The target is a Sushi domain-containing protein from Ostreidae, with this sequence: MLLFRISRCPWFLITVLVPCYGSLKPGFSQLQRGHRLDRKLIQSFTEVSFLDCVTECMVTPRCKSVNYFKGANYCEINYENKTTAETNYMDSAGWVYSERGHWPKELAGACSNSTCEINQTCKHKRHSEDKFFECVLSDCGIPDQKGINLNTTRREDAIGIHRRIHASCAEGYSQSGSGQLICQSNGKWKYNSVCEDIDECLSNPCQNGGTCINNDGSYTCNV

The starting binder is a nanobody, numbered sequentially along its chain: EVQLVESGGGVVQPGRSLRLSCAASGFTISDYPMHWVRQAPGKGLEWIGNIKRDGRQKYNPSLKSLVTISRDDSTNTLYLQMNSLRAEDTAIYYCARDGSEDGSGLFDYWGKGTLVTVSS

Predicted structure:
């Protein structure tokens, strides 16, 4: 019925009993030398090989790409790629950029079939009595509270456990804290910054008897 | 077109030796650092070692006494000699080309692997 359209692995068609699992294809690695995706960081790792860096991404469901600096064996795993964050993809001498989708899922080993949640990462368990892997918290997710502006985040900011983000407030909000969000070990952000709606209605902006209604980040005038 | 084809895998008894081959085409094997990596069932990848462009070798310390990497430039072929095989050496073995100049492991091409099963 749809055999010619579904299978991308001729080995299943020729040798029904031989799975394609564990096969790598020529040219599957599409390294982008001299590039880096900026300010979309889940987590960073020091003293790791490039292959370890790719593996950290493959075991982390939220990861879409990696940045690797060969000169320092330094790895960054990102929650975006160059397609989803075009303006953050920039020239960076000494860096290598690679996308999750250019690597076979089998690199994750037992983790390739794990059901870890989006905010988790899969850890291999060597010589485990119960399972070959476990899911642990990876990050707190992308902050989405109203009034938070992430366009001013710093290069080192990250969403990973024990990491922090320096955020600002969007227009129509005022800051009443340090501007830092800290990812706690329980996977929840601790807000050291509160962006509070500015009540523009306190200045009586509506004319001609209009009723002012304060909205999050704005106001409206009912006539 | 760059290709790497591993061969020489199969079922072997514990304590025996095995030599794997990796036939390279589309490039000259001595122009790139070349690596062997393996993946045991349900495990992550394990780096075995490399041979640099000048022929110097480096190995995973846990495997150093058990493996030898060599290269035959006249046949454009990479080899992995493994000795004293044990059940934990059961894995798919891959050869990989390193796109870096210094052997730092910027792999740009991998073969599809050859399965080694160590079973009594």
């Amino acid at each position: 019925m749809l055999l010619f359209r579904i299978s991308r692995c001729p080995w299943f068609l020729i040798t029904v009993l031989v799975p394609c699992y564990g096969s790598l294809k020529p040219g599957f690695s599409q390294l982008q030398r001299g590039h880096r995706l900026d300010r979309k960081l889940i987590q960073s790792f020091t003293e790791v090989s490039f292959l370890d860096c790719v593996t950290e991404c493959m075991v982390t469901p939220r990861c879409k790409s990696v940045n690797y600096f060969k000169g320092a064996n330094y790895c960054e795993i990102n929650y975006e790629n160059k397609t989803t964050a075009e303006t953050n993809y920039m020239d960076s001498a000494g860096w290598v950029y690679s996308e999750r989708g250019h690597w076979p899922k089998e690199l994750a080993g037992a983790c390739s079939n794990s059901t870890c949640e989006i905010n988790q990462t899969c850890k291999h368990k060597r010589h485990s009595e119960d399972k070959f892997f476990e899911c642990v918290l990876s990050d707190c997710g992308i902050p989405d509270q109203k009034g938070i502006n992430l366009n001013t985040t710093r290069r080192e900011d990250a969403i990973g456990i024990h990491r922090r983000i320096h955020a600002s407030c969007a227009e129509g909000y005022s800051q009443s804290g340090s501007g830092q969000l800290i990812c706690q070990s329980n996977g929840k952000w601790k807000y050291n910054s509160v962006c509070e709606d500015i009540d523009e209605c306190l200045s009586n902006p509506c004319q001609n008897g209009g009723t002012c209604i304060n909205n999050d980040g704005s106001y409206t005038c009912n006539v | 077109e760059v290709q790497l084809v591993e061969s020489g895998g199969g079922v072997v008894q514990p304590g025996r030796s095995l030599r794997l081959s990796c036939a390279a085409s589309g490039f000259t094997i001595s122009d790139y650092p070349m690596h062997w990596v393996r993946q045991a069932p349900g495990k992550g990848l394990e780096w075995i070692g490399n041979i640099k462009r000048d022929g110097r070798q480096k190995y995973n310390p846990s495997l150093k006494s058990l493996v030898t990497i060599s290269r035959d430039d006249s046949t454009n072929t990479l080899y992995l000699q493994m000795n004293s095989l044990r059940a934990e050496d059961t894995a798919i073995y891959y050869c990989a080309r390193d796109g870096s100049e210094d052997g730092s492991g910027l792999f740009d091409y991998w073969g599809k692997g050859t399965l080694v099963t160590v079973s009594s």

Every structure and binding effect here is a computational prediction, not a measurement.

We begin with p.Ser104Trp, in the binder's CDR3 loop, where the serine only grazes target Lys70. Binding-wise, this variant is predicted to be impaired. It has no reliable pose, so we cannot inspect new contacts, but the bulky indole may be hard to accommodate. The starting design remains our reference, the best so far, on which each swap is made.

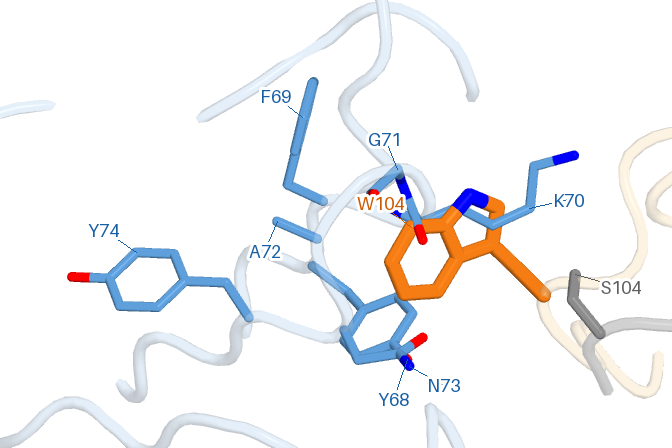
Here is p.Ser104Trp laid onto the reference pose, with the old side chain gray, the new one orange, and target residues including Tyr68, Lys70 and Tyr74 blue. In every panel, a dashed line is a polar contact in that particular model; the discussion ignores those that don't recur across predictions.

Further along CDR3 comes p.Asp108Asn. The aspartate lightly touches target Gly27, Ser29 and Leu31. The predicted effect on binding is negative. The complex cannot be modelled with confidence. Asparagine keeps roughly the same shape while dropping the charge, so that charge may matter, although the contacts do not show why.

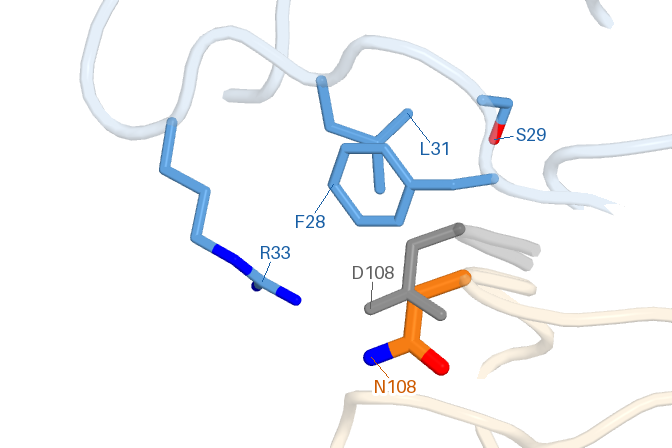
The swap p.Asp108Asn is shown with target Phe28, Ser29, Leu31 and Arg33.

Now take p.Ser100Trp, at a CDR3 serine that brushes target Arg33 and Lys70. Modelled binding with this swap worsens. No dependable pose emerges, and we can only suspect that a large aromatic ring sits poorly beside those positively charged side chains.

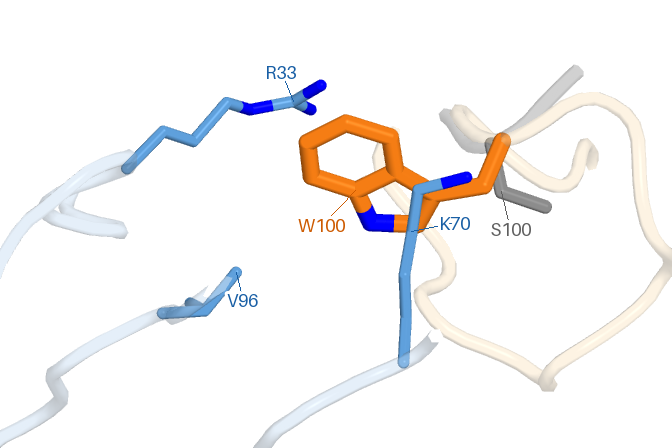
Target Arg33, Lys70 and Val96 are drawn around p.Ser100Trp.

With p.Ser100Asp we replace the same serine, in faint contact with target Arg33 and Lys70. In binding terms, the variant is predicted to be improved. Asp100 rests against Lys70 and forms a salt bridge with it, and elsewhere binder Lys43 gains contact with target Asp130. The likely reason is charge complementarity, since a carboxylate can pair with lysine more strongly than a hydroxyl can. This variant becomes the reference.

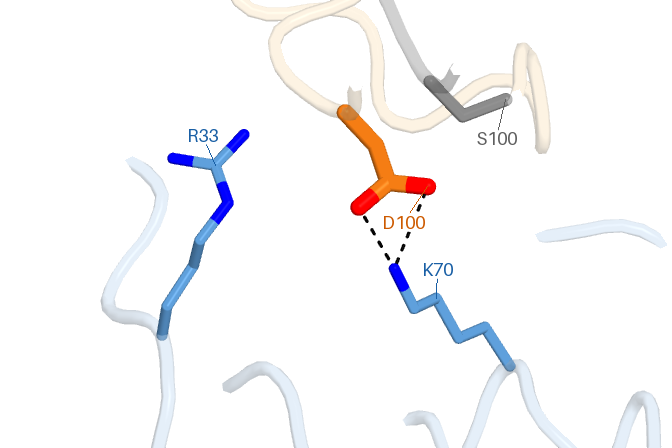
We see p.Ser100Asp alongside target Arg33 and Lys70.

Next is p.Tyr109Gln, at the end of CDR3, where the tyrosine lies against target Phe28. The computed effect on binding is strongly negative. The binder's placement becomes uncertain. Glutamine is flexible and polar, and probably cannot replace the flat surface that tyrosine offers to a phenylalanine.

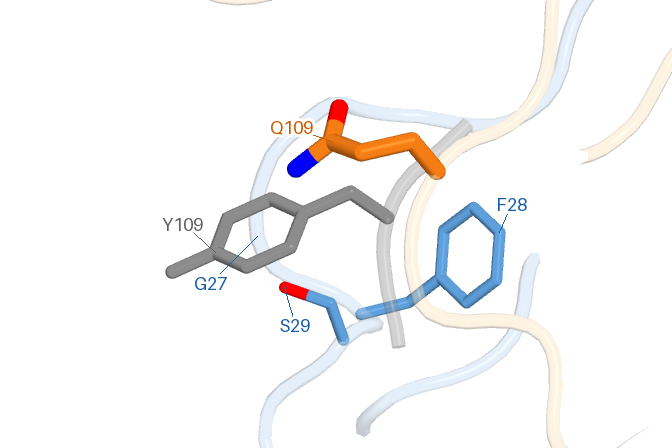
This view shows p.Tyr109Gln with target Gly27, Phe28 and Ser29.

What about p.Tyr109Asp, at that same contact with target Phe28? Predicted binding worsens sharply. Again there is no trustworthy pose. Presumably the ring is missed, and a charge beside a hydrophobic side chain may add the cost of shedding water without gaining a partner.

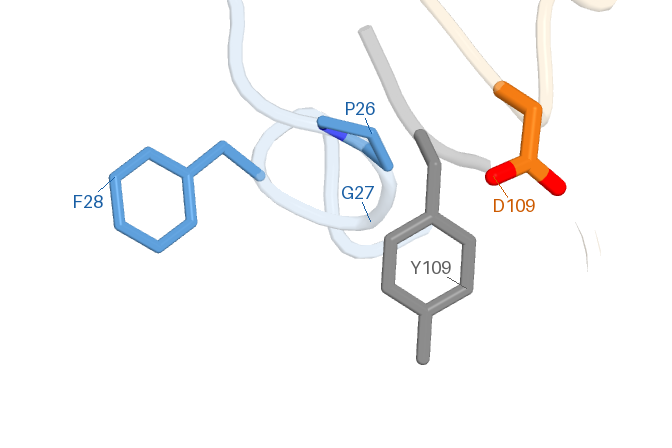
The swap p.Tyr109Asp appears with target Pro26, Gly27 and Phe28.

Let's turn to p.Phe107Ile, also in CDR3. The phenylalanine leans on Leu51, in a target helix, while its backbone hydrogen-bonds to target Ser29. Binding-wise, the model rates this variant as improved. Ile107 keeps both interactions, while binder Lys43 loses contact with target Asp130. The contacts alone do not explain the gain, though the compact, branched side chain may fit better. The reference now carries Asp100 and Ile107.

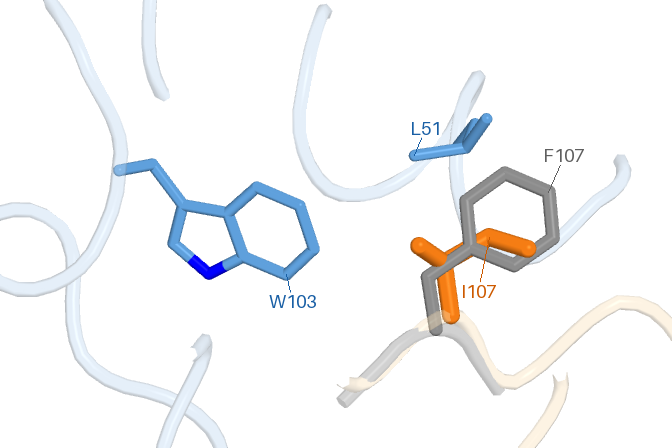
Target Leu51 and Trp103 are shown beside p.Phe107Ile.

From there we try p.Ile107Met, replacing the isoleucine that meets target Leu51 with its side chain and Ser29 with its backbone. The expected effect on binding is strongly negative. The model cannot settle on a pose. Methionine is also hydrophobic, but it is longer and more flexible, which suggests that shape matters here.

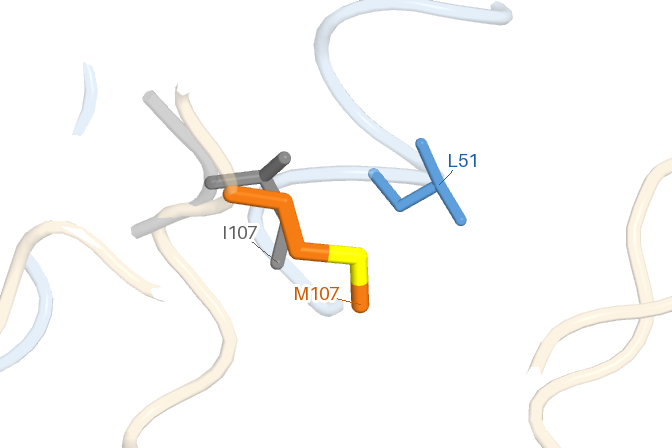
Here p.Ile107Met is drawn with target Leu51.

Next door is p.Asp108Gly. In the current reference, the aspartate sits against target Leu31 and shares a backbone-to-backbone hydrogen bond with target Ser29. Computed binding with this swap worsens greatly, and no convincing pose remains. Glycine could in principle make the same hydrogen bond, so the trouble may be the missing side chain or a looser backbone.

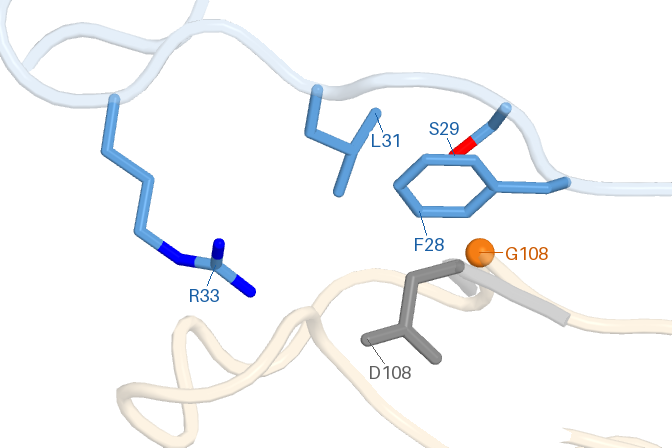
The swap p.Asp108Gly is laid onto the reference pose, with target Phe28, Ser29, Leu31 and Arg33.

With p.Tyr109Ser we return to the tyrosine resting on target Phe28. For binding, this variant is predicted to be impaired. Ser109 only skims target Gly27 and Phe28, and binder Ile107 loses its contact with target Leu51. As with glutamine and aspartate, the likely cost is the lost aromatic surface, and here the disturbance seems to spread along the loop.

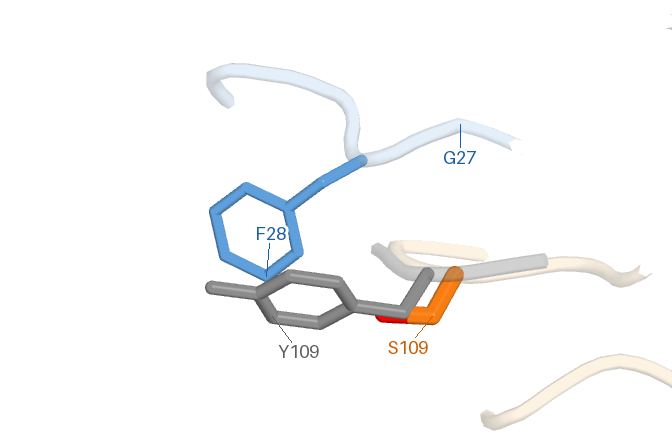
We see p.Tyr109Ser with target Gly27 and Phe28.

Consider p.Asp108Trp, at the aspartate that touches target Leu31 and pairs with the backbone of Ser29. The modelled effect on binding is strongly negative. We get no reliable arrangement to examine, but so large a ring could crowd a place where the backbones come close. Like asparagine and glycine, tryptophan also removes the negative charge.

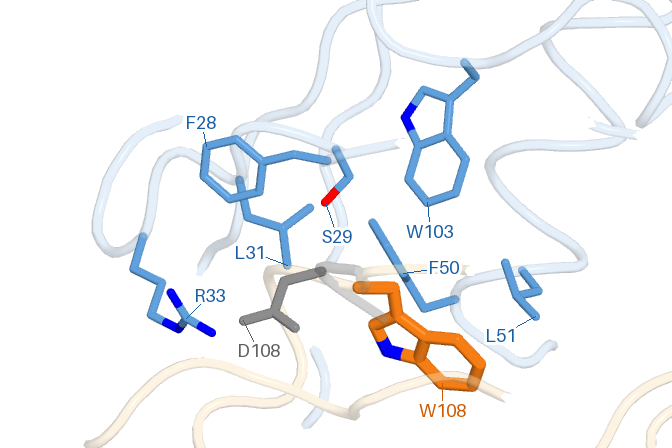
Laid onto the reference pose, p.Asp108Trp appears among target residues including Ser29, Leu31, Phe50 and Trp103.

Now p.Ile107Leu exchanges isoleucine for its isomer, at the contact with target Leu51 and Ser29. Predicted binding worsens by a wide margin, and the pose is left in doubt. Leucine branches one carbon further from the backbone, so the position of the branch probably affects either the fit against the target or the shape of the loop.

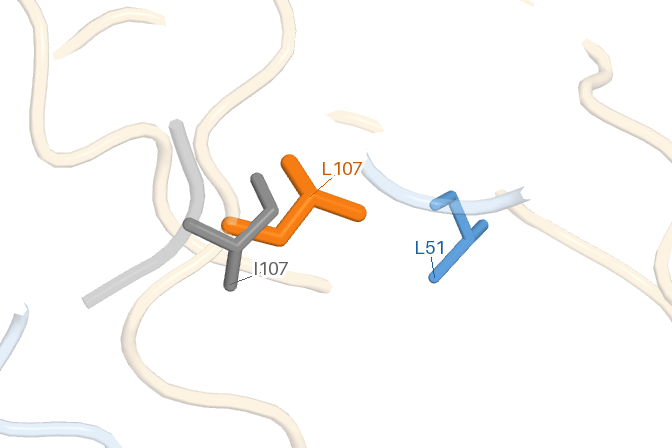
Target Leu51 is drawn next to p.Ile107Leu.

Earlier in CDR3 we have p.Gly99Ala. The glycine hydrogen-bonds through its backbone to target Arg33. Binding-wise, the variant is computed to be improved. Ala99 keeps that bond and adds contact with target Leu31. Its methyl group plausibly fills a small hydrophobic space, and may also steady the loop. Ala99 joins Asp100 and Ile107 in the reference.

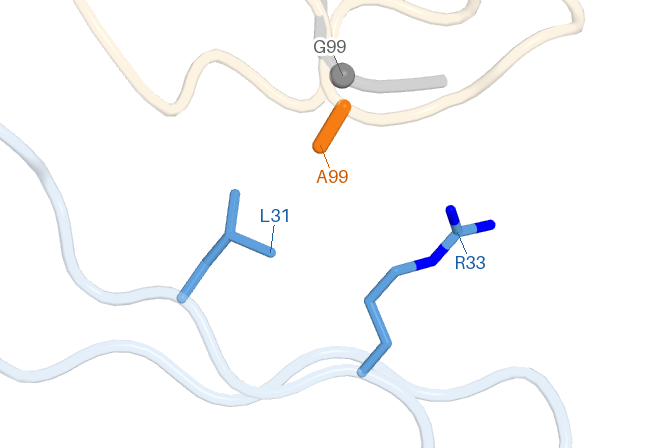
This view shows p.Gly99Ala with target Leu31 and Arg33.

Beside it comes p.Asp100Ile. In this reference the aspartate forms salt bridges with target Arg33 and Lys70, and also lies against the lysine. The predicted effect on binding is strongly negative. Ile100 contacts Arg33, but the salt bridges are gone. Taken with serine and tryptophan, this suggests that nonpolar contact is no substitute for charge at this position.

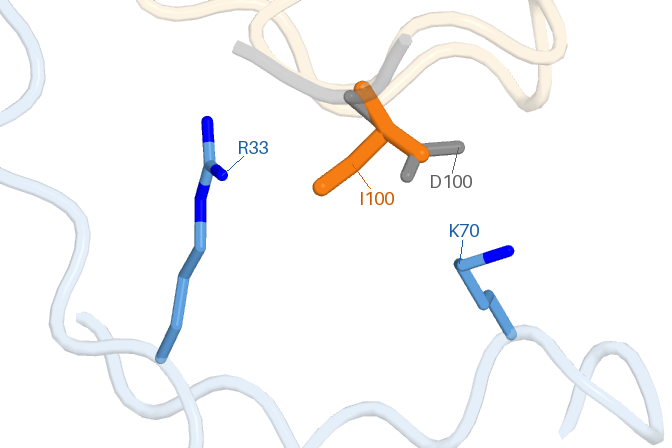
The swap p.Asp100Ile is shown with target Arg33 and Lys70.

We revisit p.Ile107Met, now with Ala99 present. The isoleucine still touches target Leu51 and hydrogen-bonds through its backbone to target Ser29. Modelled binding worsens greatly. Met107 makes only glancing contact with target Ser29, Leu31, Phe50 and Trp103, while target Leu51 is met instead by binder Val37, Leu45 and Trp110. Binder Asp100 loses its salt bridge to target Arg33, and binder Trp110 loses contact with target Ser29 and Pro104. A poor fit at one position appears to shift the wider interface.

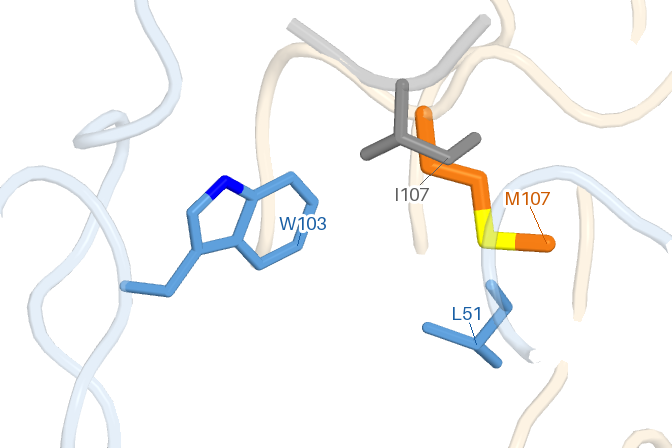
Here p.Ile107Met appears with target Leu51 and Trp103.

The best design overall is therefore p.Gly99Ala + p.Ser100Asp + p.Phe107Ile. It has a confidently modelled interface and ranks far above the start in predicted binding.

Here is its sequence: EVQLVESGGGVVQPGRSLRLSCAASGFTISDYPMHWVRQAPGKGLEWIGNIKRDGRQKYNPSLKSLVTISRDDSTNTLYLQMNSLRAEDTAIYYCARDADEDGSGLIDYWGKGTLVTVSS

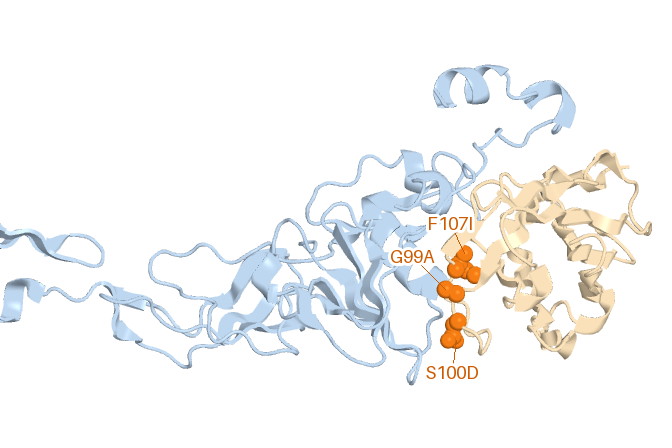
The whole final complex shows the target in pale blue, the binder in pale orange, and the side chains from p.Gly99Ala + p.Ser100Asp + p.Phe107Ile as orange spheres.

So what does this target want? The predictions favor a CDR3 that brings negative charge to target Arg33 and Lys70, through binder Asp100 and, at Lys70, Asp102. They also favor closely fitted hydrophobic contacts: a small alanine at binder position 99 against target Leu31, a beta-branched isoleucine at 107 against target Leu51, and an aromatic tyrosine at 109 against target Phe28. At 108, where the binder's backbone pairs with target Ser29, aspartate is preferred to every replacement tried.

Other positions carry the modelled interface but, like Asp102, are untested by swaps. Binder Leu106 nestles against target Phe50, Tyr68 and Val96. In the framework, Trp110 lies along the target loop from Leu24 to Ser29 and reaches Trp103 and Pro104, while binder Gln39 and Tyr94 hydrogen-bond to the target's backbone.

As for what to avoid in the binder, the predictions disfavor tryptophan at 100, 104 or 108, losing the charge at 100 or 108, and trading the ring at 109 for a smaller polar group. They also warn against treating hydrophobic residues as interchangeable: at 107, leucine and methionine both fall far behind isoleucine in predicted binding.